Reshaping a nanobody against a WYL domain protein

The starting design is a 119-residue nanobody that sits against the strands of a WYL domain-containing protein from Siminovitchia, using its CDR2 and CDR3 loops and part of its framework.

Target, possibly a single domain of the protein: MKQVFERAAMSKGNVEIIYMSSNRQFTKRIIKVLSISNTVIQAYCYQKHSFRTFKIENVLSASPVPSIKSGSLR

Starting nanobody: QVKLQESGGGLVQPGGSLRLSCASSVPIFRTAAVGWYRQAPGKQRELVAGIISSGDTYYADSVKGRFTISRDDAKNTVFLQMNSLTTEDTAVYYCNANVVRGGGVYDYWGQGTQVTVSS

Numbering is sequential along each chain, with no antibody scheme. Framework residues Y37 and L47 meet target Y44, S50 and F51. CDR2 reaches target L34, Q42, F51, L73 and R74, while CDR3 lies along target R52, T53 and K55.

Every structure and effect on binding here is computed, not measured. Each step is compared with the parent sequence, the best design so far.

Q: In CDR2, Y58 rests on target L34, F51 and L73, and Y59 makes a backbone hydrogen bond with target R74. Does Y58F/Y59Q damage the interface?

A: No, predicted binding holds, and the parent sequence stays. F58 keeps the same partners, while Q59 loses the bond and only grazes the target. Neither that bond nor the Y58 hydroxyl seems essential here.

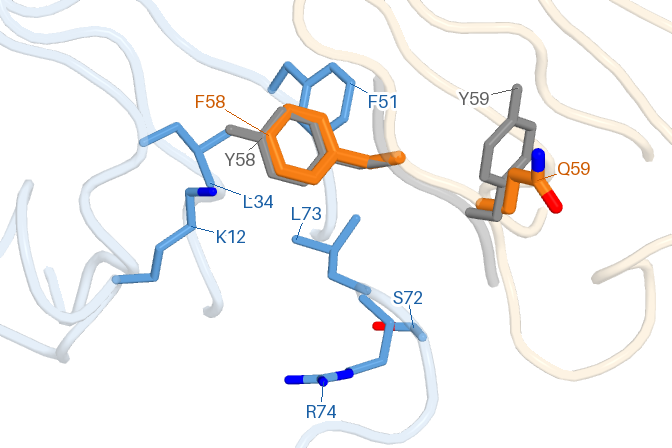
Y58F/Y59Q near target L34, F51, L73 and R74, with old side chains gray, new ones orange and target residues blue. Here and below, any dashes link polar atoms that lie close in one sampled model; the text follows the consensus of the predictions, so the two can differ.

Q: D107 in CDR3 forms a salt bridge with target R52. Does D107S help, hurt or make no difference?

A: It hurts predicted binding and is dropped. The nanobody cannot be placed with confidence, plausibly because short, neutral serine cannot replace the charge pairing.

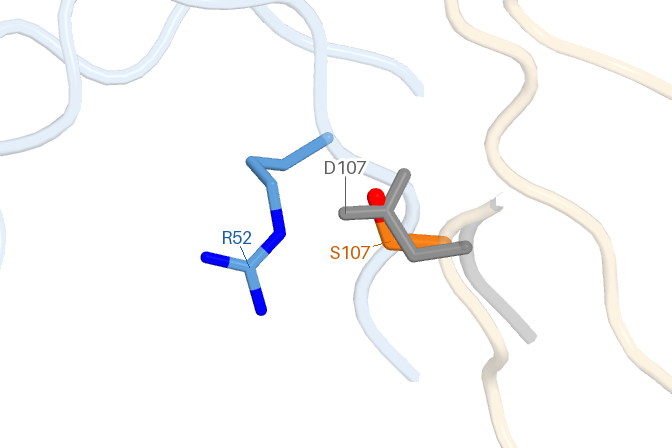
D107S beside target R52.

Q: N98 in CDR3 leans on target R52 and hydrogen bonds with the backbone and side chain of target T53. Is N98F likely to gain or lose affinity?

A: It is predicted to lose affinity and is set aside. No reliable pose emerges. A phenyl ring probably crowds this polar spot, and it cannot make the amide's hydrogen bonds.

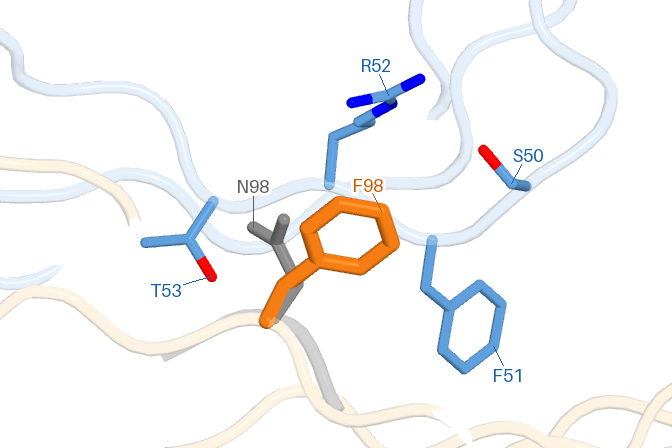
N98F with target S50, F51, R52 and T53.

Q: V105 in CDR3 packs against target K55. Is the binder improved by V105Y?

A: It appears not: modelled binding worsens, so valine stays. The pose becomes uncertain, perhaps because tyrosine is too large to lie along the lysine as valine does.

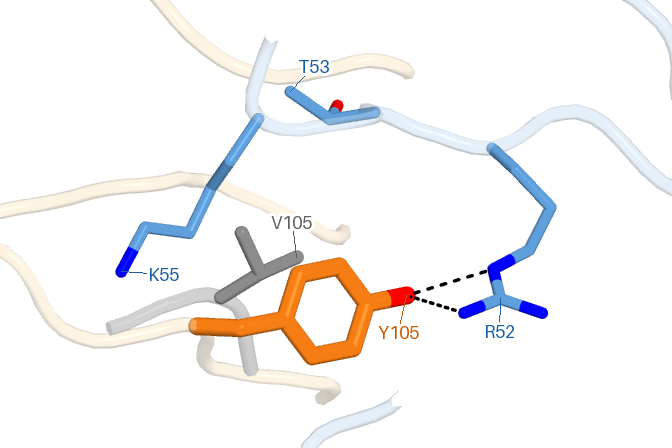
V105Y near target R52, T53 and K55.

Q: I52 in CDR2 packs against target L34. Does I52T harm the interface?

A: No, it is predicted to benefit binding, and it joins the parent sequence. T52 keeps target L34 and adds S35, Q42 and F51. A smaller side chain may let the loop settle closer to these strands.

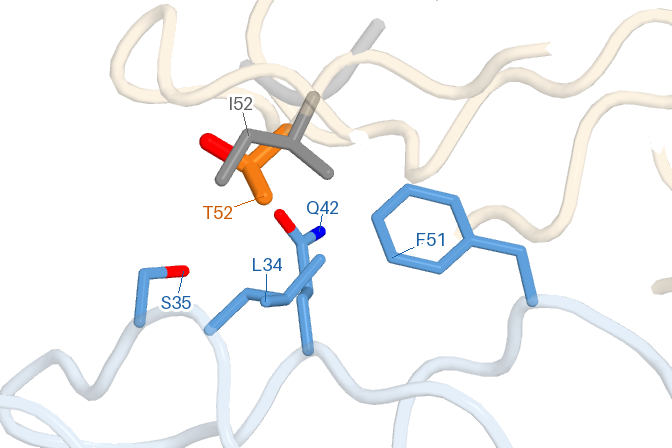
I52T among target L34, S35, Q42 and F51.

Q: A33 in CDR1 sits against target Q42 and F51. How does A33P rate?

A: It hurts in the prediction and is discarded. No convincing complex forms. Proline restricts the backbone and removes its amide hydrogen, which may distort the end of CDR1.

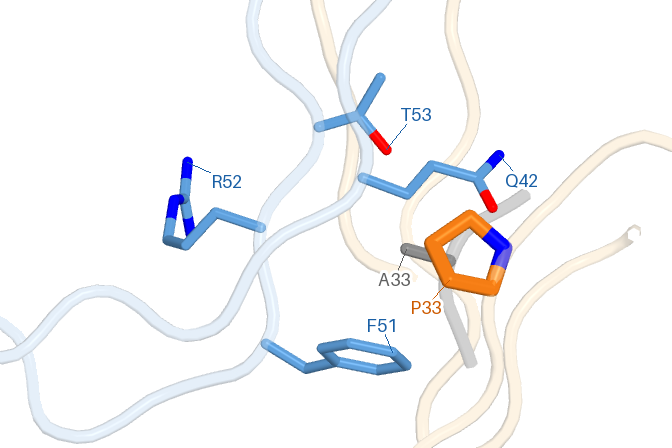
A33P with target Q42, F51, R52 and T53.

Q: A32 in CDR1 only brushes target Q42. Should A32I gain or lose affinity?

A: A loss is predicted, so alanine remains. I32 still just brushes Q42. Elsewhere, binder L47 picks up target S50, but binder N98 loses its backbone hydrogen bond to target T53. The added bulk may nudge CDR3 out of position.

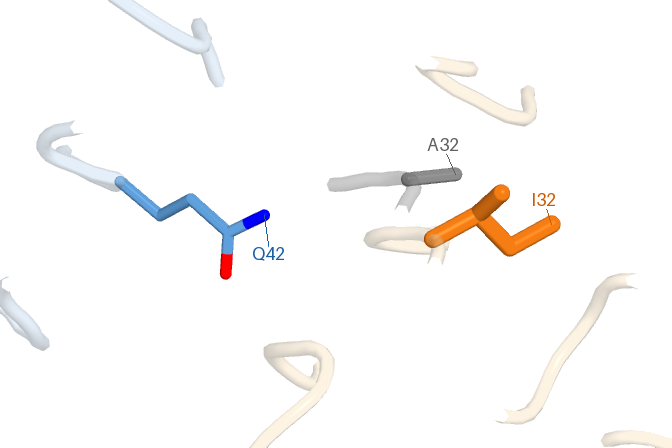
A32I next to target Q42.

Q: F29 in CDR1 has no lasting contact with the target. Does F29L improve the binder?

A: It appears not, as predicted binding hardly changes, and the parent sequence stands. L29 also stays clear of the target, which likely explains the indifference.

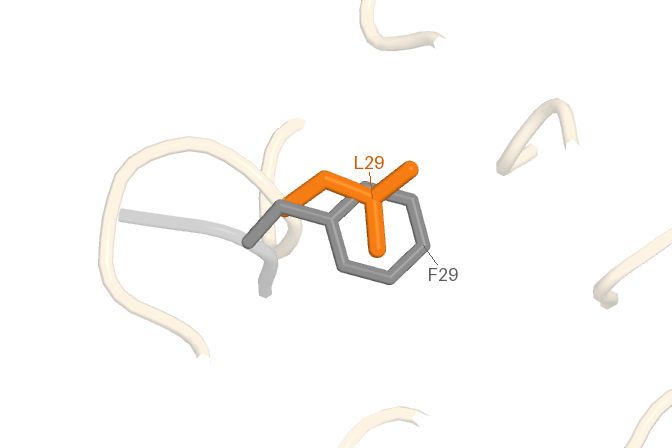
F29L, with no target residue close enough to draw.

Q: Binder I51 in CDR2 grazes target F51. Does I51N damage the interface?

A: Yes, predicted binding suffers, and the mutation is dropped. N51 grazes the same residue, so contacts do not explain the loss. This isoleucine usually faces a nanobody's core, where a polar replacement could unsettle CDR2.

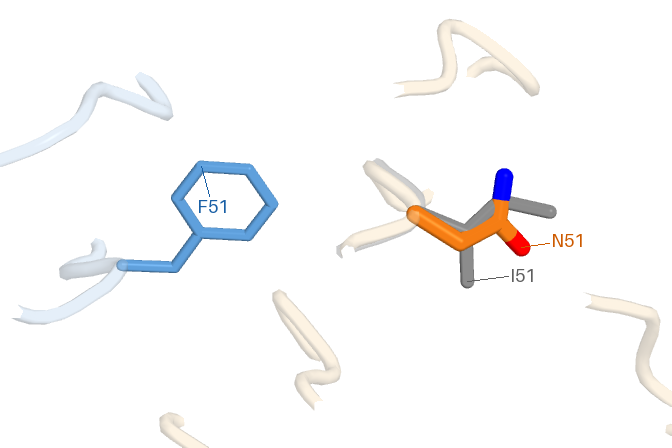
I51N near target F51.

Q: In the current parent sequence, Y58 in CDR2 packs only against target L73. Is Y58I helpful, harmful or neutral?

A: It helps predicted binding by a large margin and is carried forward. I58 packs against target K32, L34, L73 and R74. Binder T31 and T57 gain backbone hydrogen bonds to target Q42 and K12 respectively, and binder L47 reaches target L73. Since phenylalanine changed little in the earlier pair, the gain may come from trading a flat ring for a compact, branched chain that fits among leucines and the carbon stems of lysine and arginine.

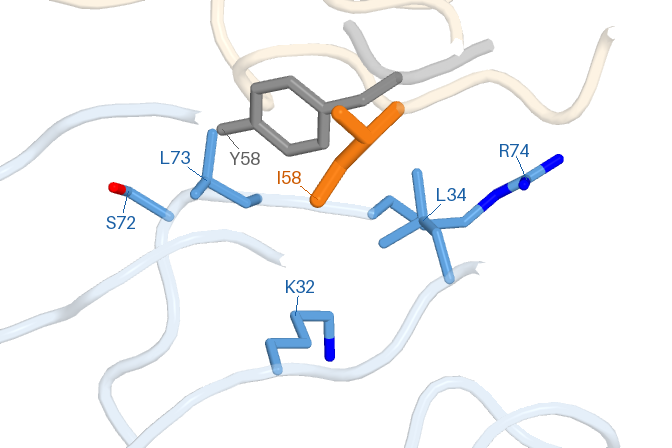
Y58I among target K32, L34, S72, L73 and R74.

Q: A33 in CDR1 now contacts target Q42, F51 and R52, and S54 in CDR2 skims target S35. Is A33V/S54G likely to gain or lose affinity?

A: Neither; predicted affinity holds, and the pair is not adopted. V33 keeps Q42 and F51 but not R52, and G54 leaves the target. Binder I58 gains target F51 and binder V100 gains target T53, while binder T52 loses target S35 and F51. These shifts may roughly cancel.

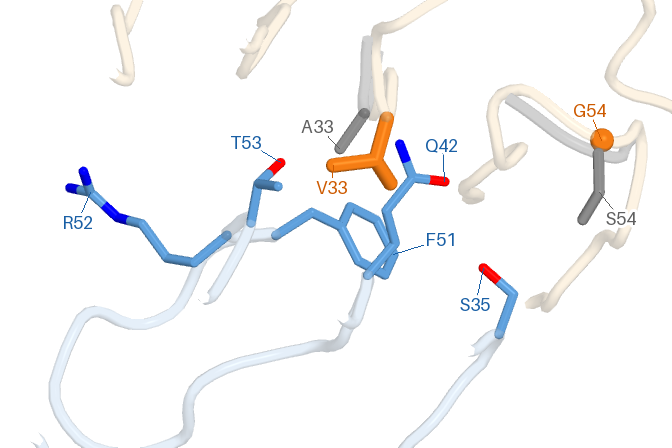
A33V/S54G with target S35, Q42, F51, R52 and T53.

Q: With S54 in CDR2 still skimming target S35, is the binder improved by S54G alone?

A: Apparently not: modelled binding is about the same, and serine stays. G54 has no stable contact, so the serine's light touch probably contributes little. This also suggests that valine was simply tolerated at binder position 33.

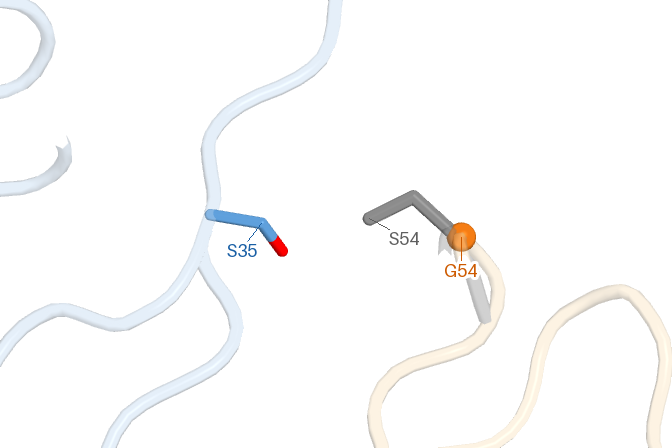
S54G beside target S35.

Q: Binder G50 in CDR2 makes only glancing contact with target F51. Does G50I harm the interface?

A: Yes, predicted binding suffers badly, and glycine is kept. No dependable pose is found. Having no side chain, glycine probably leaves room for the target's ring, room that isoleucine would fill.

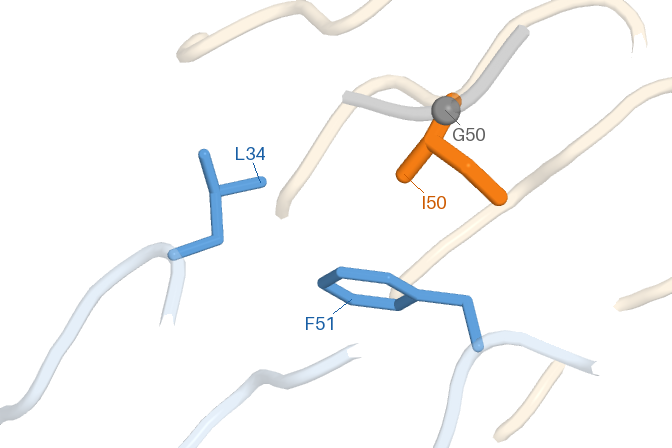
G50I facing target L34 and F51.

Q: T52 in CDR2 contacts target L34, S35, Q42 and F51, while V100 in CDR3 just reaches target V40 and T53. How does T52A/V100L rate?

A: It helps predicted binding, and both mutations enter the parent sequence. A52 retains only target L34, while L100 packs against target V40 and K55. Leucine's longer reach may add nonpolar contact, and alanine may ease the fit of CDR2, but neither was tested alone to earn the credit.

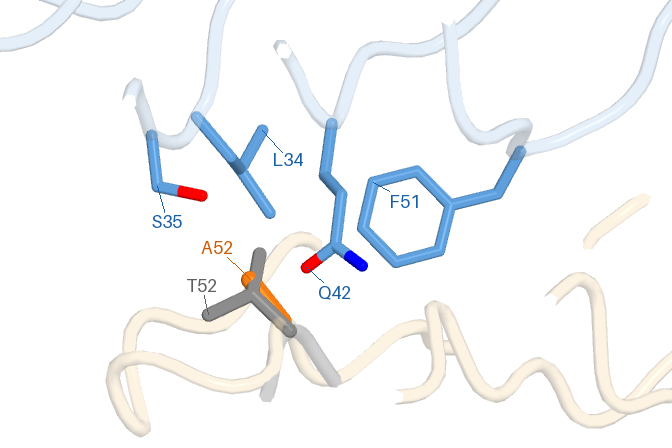
T52A, one mutation of the pair, with target L34, S35, Q42 and F51.

Q: In CDR2, G50 grazes target F51, and Y59 has a backbone hydrogen bond with target R74. Should G50V/Y59L gain or lose affinity?

A: A large loss is predicted, and both are discarded. The nanobody's placement becomes uncertain. Crowding at binder position 50 would match the isoleucine result, though Y59L may also contribute.

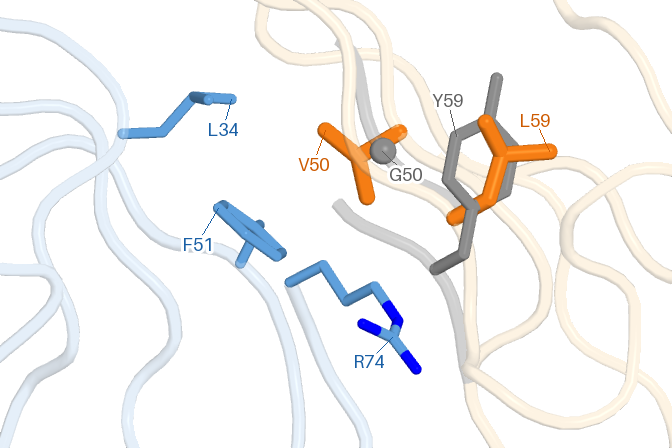
G50V/Y59L near target L34, F51 and R74.

Q: A33 in CDR1 nestles against target Q42, F51 and R52, and D56 in CDR2 lightly touches target L34 and S35. Does A33E/D56L improve the binder?

A: It appears not: predicted binding worsens sharply, so the parent sequence stands. No trustworthy pose results. Glutamate may be too long and charged for a site that accepts alanine and valine, but its effect cannot be separated from that of D56L.

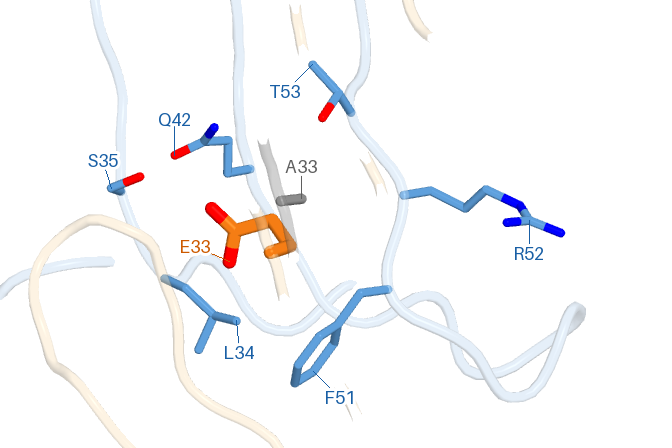
A33E, one mutation of the pair, with target L34, S35, Q42, F51, R52 and T53.

Q: D56 in CDR2 sits at the fringe of target L34 and S35. Does D56E damage the interface?

A: No, binding is predicted to hold, and aspartate stays. E56 only brushes target K12 and L34, so the extra length seems to matter little at this edge.

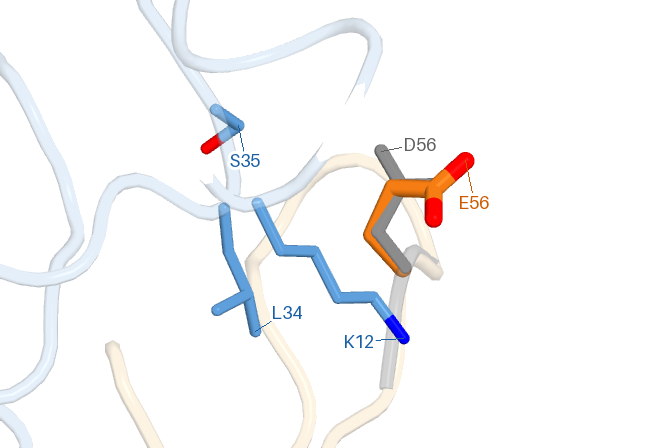
D56E near target K12, L34 and S35.

The best design carries I52A/Y58I/V100L relative to the start. Its predicted binding is far better, and its interface is modelled with confidence.

Final nanobody: QVKLQESGGGLVQPGGSLRLSCASSVPIFRTAAVGWYRQAPGKQRELVAGIASSGDTIYADSVKGRFTISRDDAKNTVFLQMNSLTTEDTAVYYCNANVLRGGGVYDYWGQGTQVTVSS

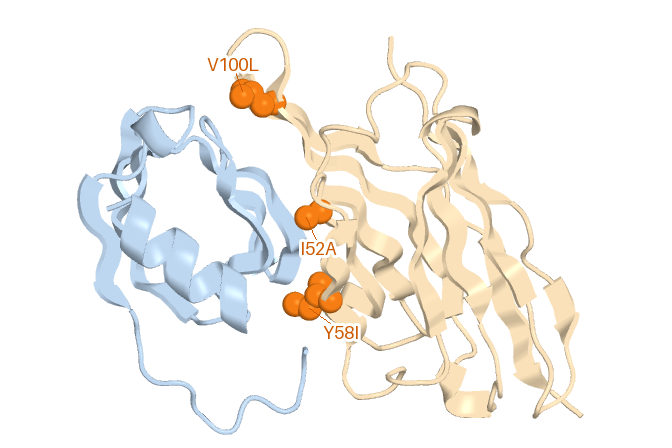
The final complex, with the target pale blue, the binder pale orange and side chains that differ from the start as orange spheres.

So what does this target want? The predictions favor a close fit around target L34, Q42 and F51: glycine at binder position 50, alanine or valine at 33, and a small residue at 52. The clearest gain comes from isoleucine at binder position 58, against target K32, L34, L73 and R74. Framework Y37 and L47 meet target F51, binder S53 hydrogen bonds to target Q42, and framework D61 pairs with target R74, though none of these three binder sites nor D61 was varied.

In CDR3, the predictions favor N98 for its hydrogen bonds to target T53, with aliphatic L100 and V105 against target K55. They also favor D107 over serine, although its starting salt bridge is not among the final contacts. Binder positions 29 and 54 tolerate the changes tried, and 56 accepts either acid. The choices to avoid, by these predictions, are bulk at binder positions 32 and 50, proline at 33, asparagine at 51, and aromatic rings at 98 and 105.